User: What chemical problem does this site on the DUF4180 domain-containing protein from a Spirochaetota bacterium pose for a 93-residue minibinder?

Target: MQFEKRDSPVGTVAVVTMLTNRIEDTGDFLDVLASGASDALVLKVEHLNPAFFDLKTGIAGDMLQKVSTYGKRLLIVGDFDDVESEALRDFIRESNRTGRGVFSNSLETGIAALR

Starting binder: PSKKEEKKKEKAVKKAGKVLEKLKALIKEGKLKDENGEEKVIEKVSSKIARLLKGEDKDKVYKELLKVLRKYFDGPEYFELVKDLRDLIEALN

Structure prediction before any mutation:
Amino acid sequence: MQFEKRDSPVGTVAVVTMLTNRIEDTGDFLDVLASGASDALVLKVEHLNPAFFDLKTGIAGDMLQKVSTYGKRLLIVGDFDDVESEALRDFIRESNRTGRGVFSNSLETGIAALR
Amino acid sequence: PSKKEEKKKEKAVKKAGKVLEKLKALIKEGKLKDENGEEKVIEKVSSKIARLLKGEDKDKVYKELLKVLRKYFDGPEYFELVKDLRDLIEALN
């Protein structure tokens, strides 16, 4: 796996530029989070198993709990304008409000929203 | 081997030592999840680091190391070890 490092208001940021394998579960997510060796991790939606965005699985909540537990920040870049699930929109809105796990259409806007 | 290759290898050996020192320090601090696993985790980590230094498949061996470290350490200690391991991986290019 490969990262680009940059600075941000919350510290160092590891932007994933290459994954050998898609992140399938929370164990895979934790390994990528640790490998970034930074204060924040940036992923694209395409890096994650779609099950992460099905709230019934509990995977998204577990992912954000891991981020919080280890004092990290997470940004997921993707198209979130057309999310039809009201529950997922509410989940994203709440996560974005805390700033610890941000879902954004823009890398630059997303990094700036990290708290 | 060129002078550049020798210096790169010396840097990688130094980083490998840092990983092993951190591992042993964490075990001494009582951070090992399986209190009976000390000899096994040291052997597994040392063996896999030796494979990296010999130039074996870096991506494969790295994944194996992550699994070993995550099995034997809880999150905070796992993150500390992976940080030092990343320094080794970067020294190997």

Advisor: A binder must cover nonpolar side chains while satisfying the polar groups beside them. Target L30, L33 and A34, together with Y70, offer a greasy helical surface bordered by charged D31 and polar S35. The starting binder meets it with helices 3 and 4. All structures and outcomes here are computed predictions, not measurements.

User: Is predicted binding up, down or flat after G75P, L85V and R86D?

Advisor: Down sharply. All three lie in binder helix 4, where G75 grazes target Y70, L85 has no stable contact, and R86 rests against target S35 and hydrogen-bonds to its backbone. The mutant has no reliable placement. Short, negative aspartate cannot donate that bond, a plausible cause, though the substitutions are not separated. The starting binder remains the template, the best design so far.

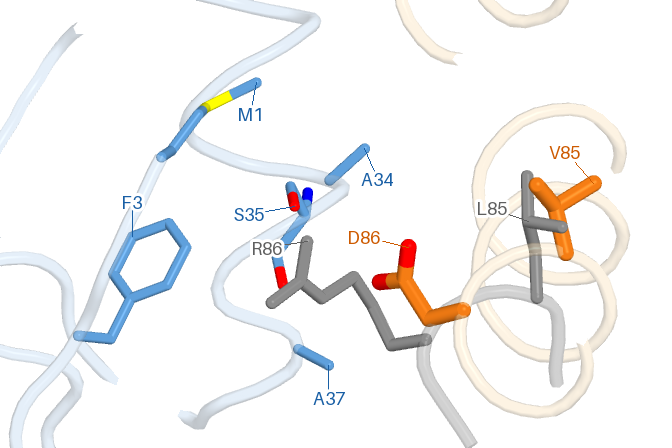
Binder R86D and L85V near target M1, F3 and S35, with old side chains gray, new ones orange and target residues blue. The close-ups each come from a single predicted structure, whose polar contacts are dashed; the description keeps to bonds found in a majority of the models.

User: Do D59Q, Y62L and F79Y improve complementarity with the target?

Advisor: No, predicted binding worsens greatly. In the template, helix 3 residue D59 brushes target T20, and Y62 hydrogen-bonds to target S35. From helix 4, F79 nestles among target L30, L33, A34, Y70 and K72. Leucine removes a bonding hydroxyl, while tyrosine brings one to a mostly nonpolar patch. Either could explain why no dependable complex emerges.

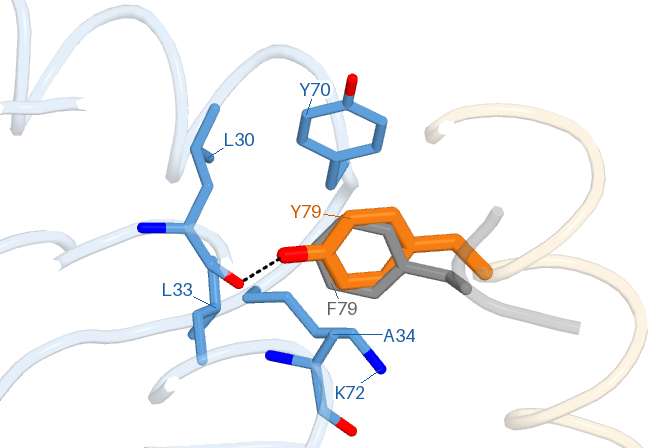
Binder F79Y with target L30, L33, A34, Y70 and K72.

User: Can G75P, F79I and V82M be regarded as beneficial for engaging the target?

Advisor: No, they are predicted to be highly detrimental. Template F79 and V82 both lie against target A34, with G75 at the edge of target Y70. Isoleucine lacks the broad aromatic face, and methionine may be too long for valine's space. The mutant's position is uncertain, so both explanations are inferences.

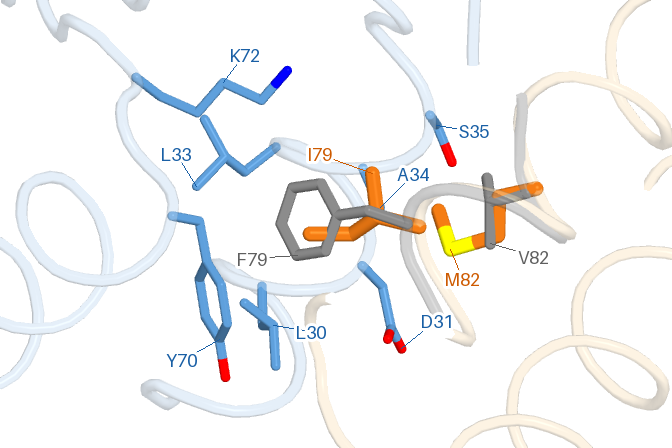
Binder F79I and V82M, overlaid on the template pose, near target L30, L33, A34 and Y70.

User: Up, down or flat after L66V, Y78F and R86K?

Advisor: Far down in the prediction. Template L66 leans on target D31 from helix 3, Y78 hydrogen-bonds to that aspartate from helix 4, and R86 bonds to the target S35 backbone. Valine shortens the first side chain, and lysine keeps arginine's charge without its flat guanidinium group. With no settled pose, the loss cannot be assigned to one substitution.

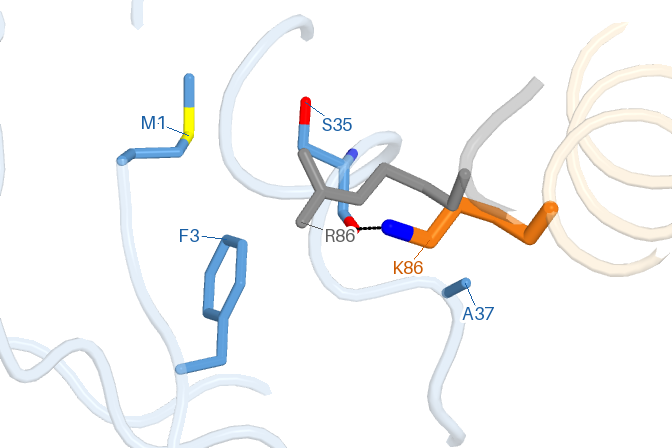
Binder R86K with target M1, F3, S35 and A37.

User: Do Y62F, L66F and F79W make the surfaces fit better?

Advisor: No, modelled binding is much worse. Binder Y62 loses the hydroxyl suited to bonding with target S35, while bulkier groups replace L66 against target D31 and F79 on the nonpolar patch. A missing bond, crowding or both may account for the lack of a clear binding mode.

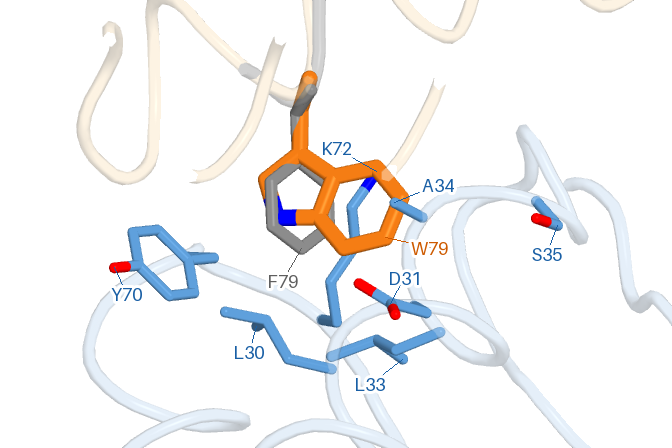
Binder F79W, overlaid on the template pose, near target L30, L33, A34 and Y70.

User: Are L26F and Y78F beneficial for engagement?

Advisor: Yes, they are predicted to help, and this mutant becomes the template. Binder position 26, in helix 1, has no lasting target contact before or after. F78 gives up the hydrogen bond to target D31 but still sits against target A34, so that bond appears dispensable. A less polar ring may suit this spot, or F26 may help the binder's fold.

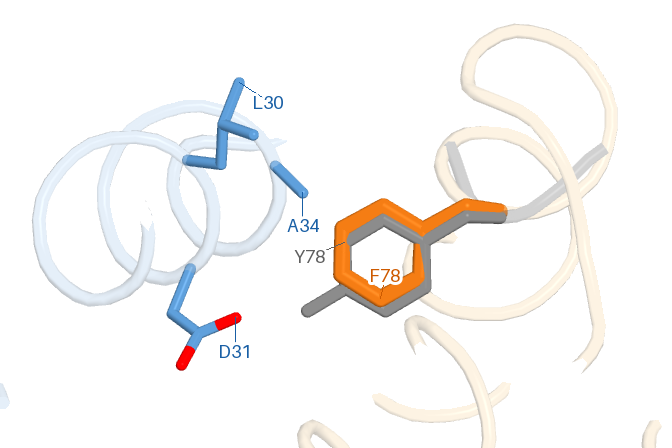
Binder Y78F with target L30, D31 and A34.

User: Which way does binding go after D59E, G75P and N93Q?

Advisor: Up, by the prediction, and all three join the template. Where binder D59 only brushes target T20, E59 lies against it and forms a hydrogen bond, plausibly through its extra methylene's reach. P75 sets its ring against target Y70, which glycine hardly meets, although binder P76 loses its own contact there. Loop residue 93 has no steady contact in either form. The credit cannot be divided among them.

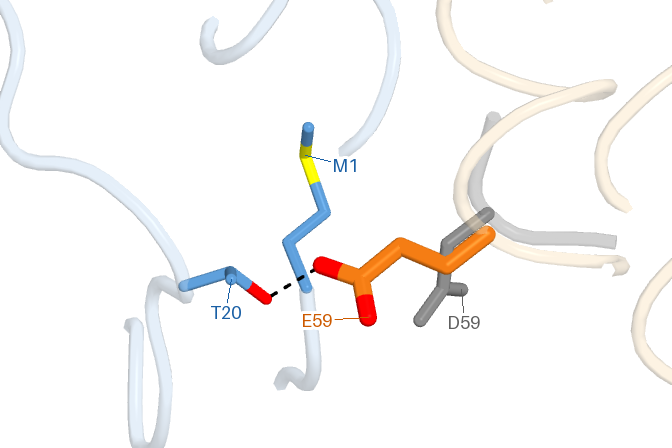
Binder D59E with target M1 and T20.

User: Do F79I and V82M improve complementarity on this template?

Advisor: No, computed binding worsens severely. Template F79 covers target L33, A34, Y70 and K72, and V82 meets target A34, but the mutant cannot be placed with confidence. This pair is damaging without an accompanying change at binder position 75, suggesting that shape matters here as well as hydrophobicity.

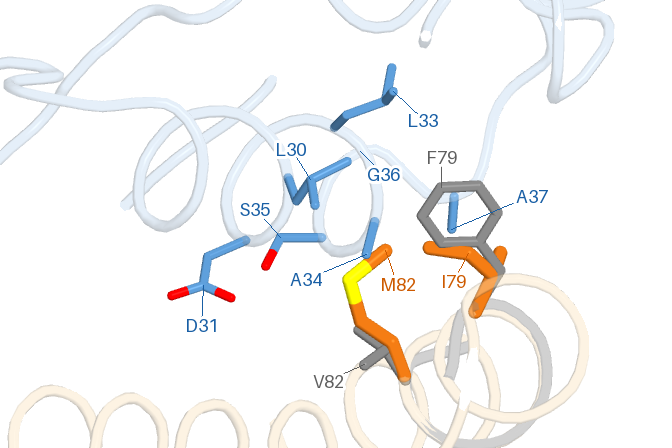
Binder F79I and V82M, overlaid on the template pose, near target L33, A34 and S35.

User: Can L66I, F78I and F79Y be considered beneficial?

Advisor: No, they are expected to be very harmful. Template L66 contacts target D31, while F78 and F79 share target A34. Both isoleucines branch close to the backbone, which helices tend to disfavor, and tyrosine adds polarity to the greasy patch. Any of these could contribute, since no trustworthy new contacts are available to distinguish them.

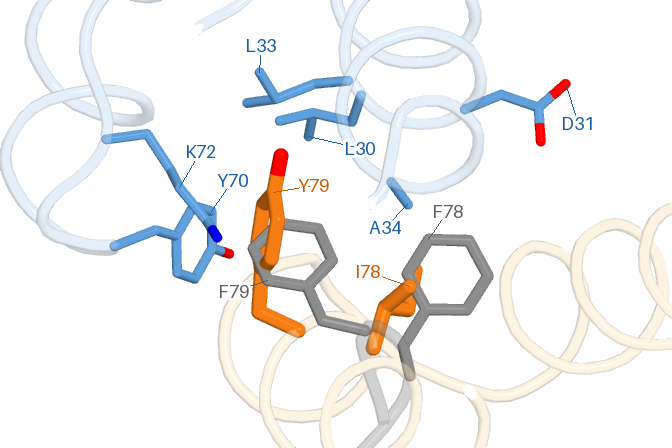
Binder F79Y and F78I near target L30, D31, A34 and Y70.

User: Up, down or flat with R86H alone?

Advisor: Steeply down in predicted binding. Template R86 lies along target S35 and bonds to its backbone, whereas the histidine mutant finds no convincing pose. This substitution isolates the position. Histidine is shorter and mostly neutral, so arginine's reach, charge or bonding geometry probably matters.

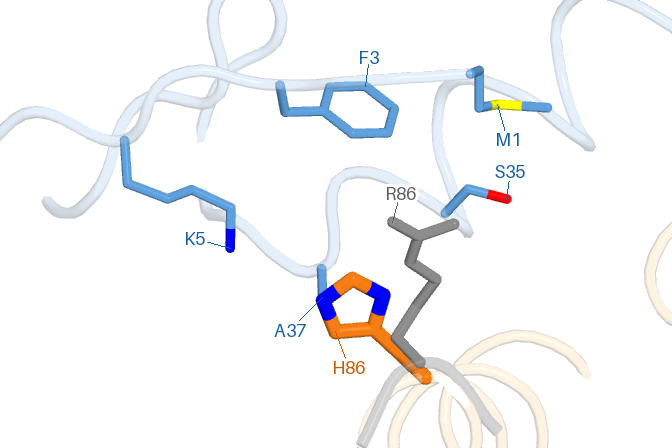
Binder R86H near target M1, F3 and S35.

User: Do Y62K and F79I improve the fit?

Advisor: No, predicted binding falls a long way. The binder loses the ring whose hydroxyl bonds to target S35 and the ring covering target L33, A34 and Y70. Flexible lysine and compact isoleucine probably cannot reproduce those surfaces, and the mutant's docking is unresolved.

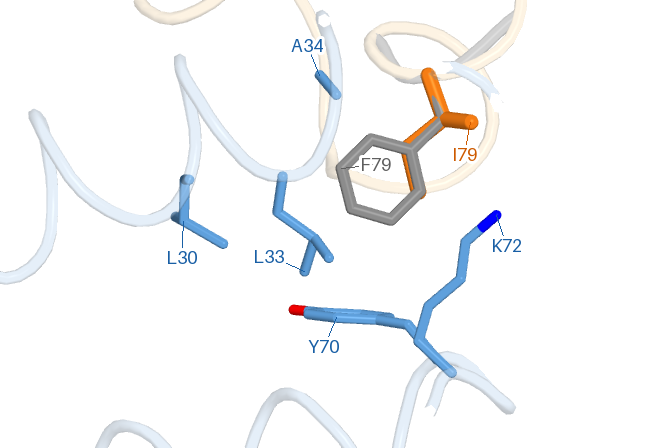
Binder F79I, overlaid on the template pose, near target L33, A34, Y70 and K72.

User: Is I89Y beneficial for engaging the target?

Advisor: Yes, it is beneficial in the prediction and enters the template. Neither I89 nor Y89, in helix 4, touches the target consistently. Binder R86, about a turn away, switches its backbone hydrogen bond from target S35 to target M1. Tyrosine may influence how the arginine sits, but no direct contact explains the gain.

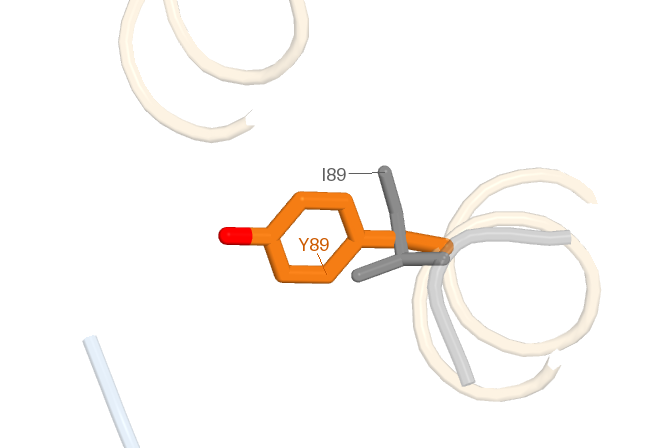
Binder I89Y, with no target residue near enough to draw.

User: Does binding rise, fall or hold after R70Y, F79Y and K83L?

Advisor: It is predicted to fall heavily. Binder R70, in helix 3, forms a salt bridge with target D31 and lies across target G27 and L30. Neutral tyrosine cannot preserve that charge pair. F79Y again brings a hydroxyl to the nonpolar patch, while K83, in helix 4, only skims target A37. No reliable pose remains, and the salt bridge's share of the loss is unknown.

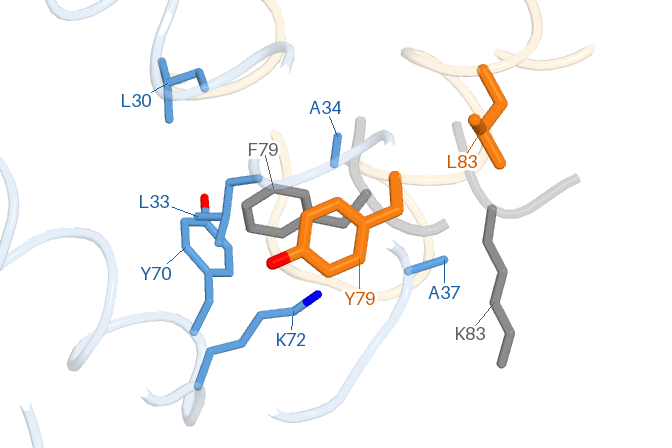
Binder F79Y and K83L near target L33, A34, A37 and Y70.

User: Do F79A and R86F improve complementarity?

Advisor: No, modelled binding is far weaker. Alanine strips away the binder ring covering target L30, L33, A34 and Y70. Template R86 touches target F3 and S35 and donates a hydrogen bond to the target M1 backbone, which a phenyl ring cannot do. Weakening both patches probably explains the absence of a defined complex.

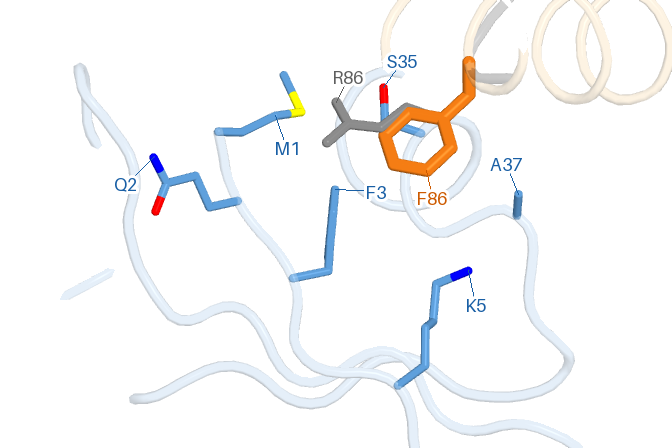
Binder R86F, overlaid on the template pose, near target M1, F3 and S35.

User: Can R86L be regarded as beneficial?

Advisor: No, it is predicted to be strongly detrimental. Binder L86 keeps none of arginine's contacts with target M1, F3 and S35, and the binder shifts to a different pose. As with histidine, the likely lesson is that this position needs a long hydrogen-bond donor.

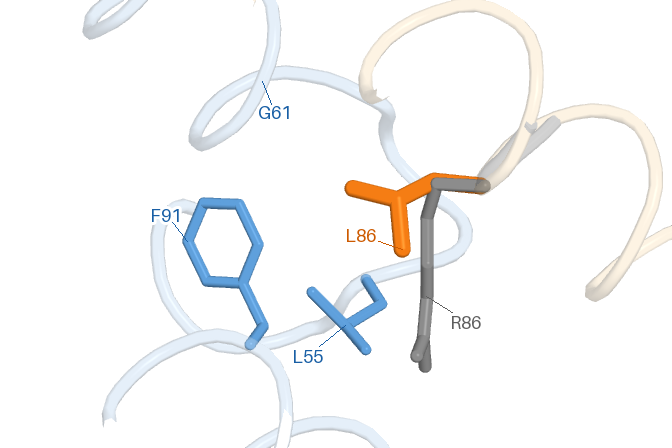
Binder R86L with target L55, G61 and F91.

User: Up, down or flat after K63L?

Advisor: Essentially flat in the prediction, so the template keeps K63. This helix 3 lysine hydrogen-bonds to target N21 in the starting binder, but now only grazes target M1, T20 and N21. Leucine similarly brushes M1 and N21, suggesting the charge matters little. Binder R70 gains a hydrogen bond to the target G27 backbone without evident benefit.

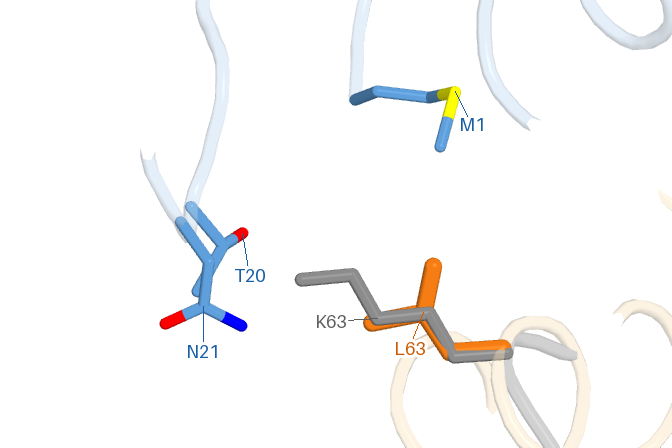
Binder K63L with target M1, T20 and N21.

User: Which design is best overall?

Advisor: The template carrying L26F, D59E, G75P, Y78F, I89Y and N93Q. Its predicted binding is far better than the starting binder's, and its interface is confidently modelled.

Final binder: PSKKEEKKKEKAVKKAGKVLEKLKAFIKEGKLKDENGEEKVIEKVSSKIARLLKGEDKEKVYKELLKVLRKYFDPPEFFELVKDLRDLYEALQ

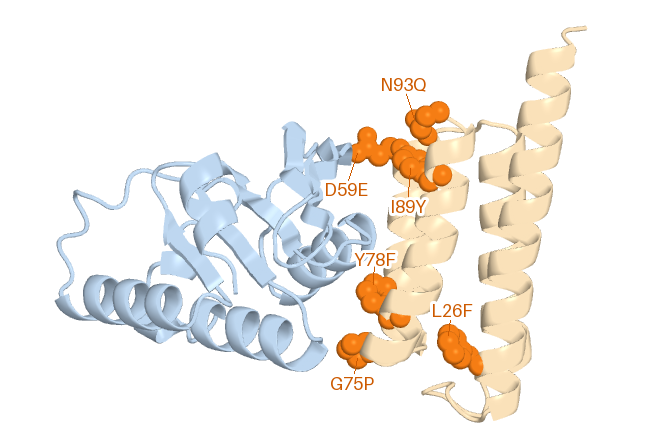
The final complex, with the target pale blue, the binder pale orange and side chains that differ from the start as orange spheres.

User: What does this target want from a binder?

Advisor: The predictions favor a nonpolar face on helix 4, with F78, F79 and compact V82 gathered around target A34, F79 extending over target L30, L33 and Y70, and P75 against target Y70. Alongside it, they favor arginine at binder position 86, reaching the target backbone. On helix 3, the favored design bonds E59 to target M1 and T20 and Y62 to target S35, while L66 and positively charged R70 meet target D31. Binder Y89 appears to help indirectly, and position 63 tolerates leucine.

The clearest thing to avoid is replacing R86, where single substitutions sharply reduce predicted binding. Every mutant altering F79 also fares badly, as do those altering binder Y62, L66, R70 or V82. Those substitutions always come with others, so the predictions favor keeping these residues without establishing what each contributes alone.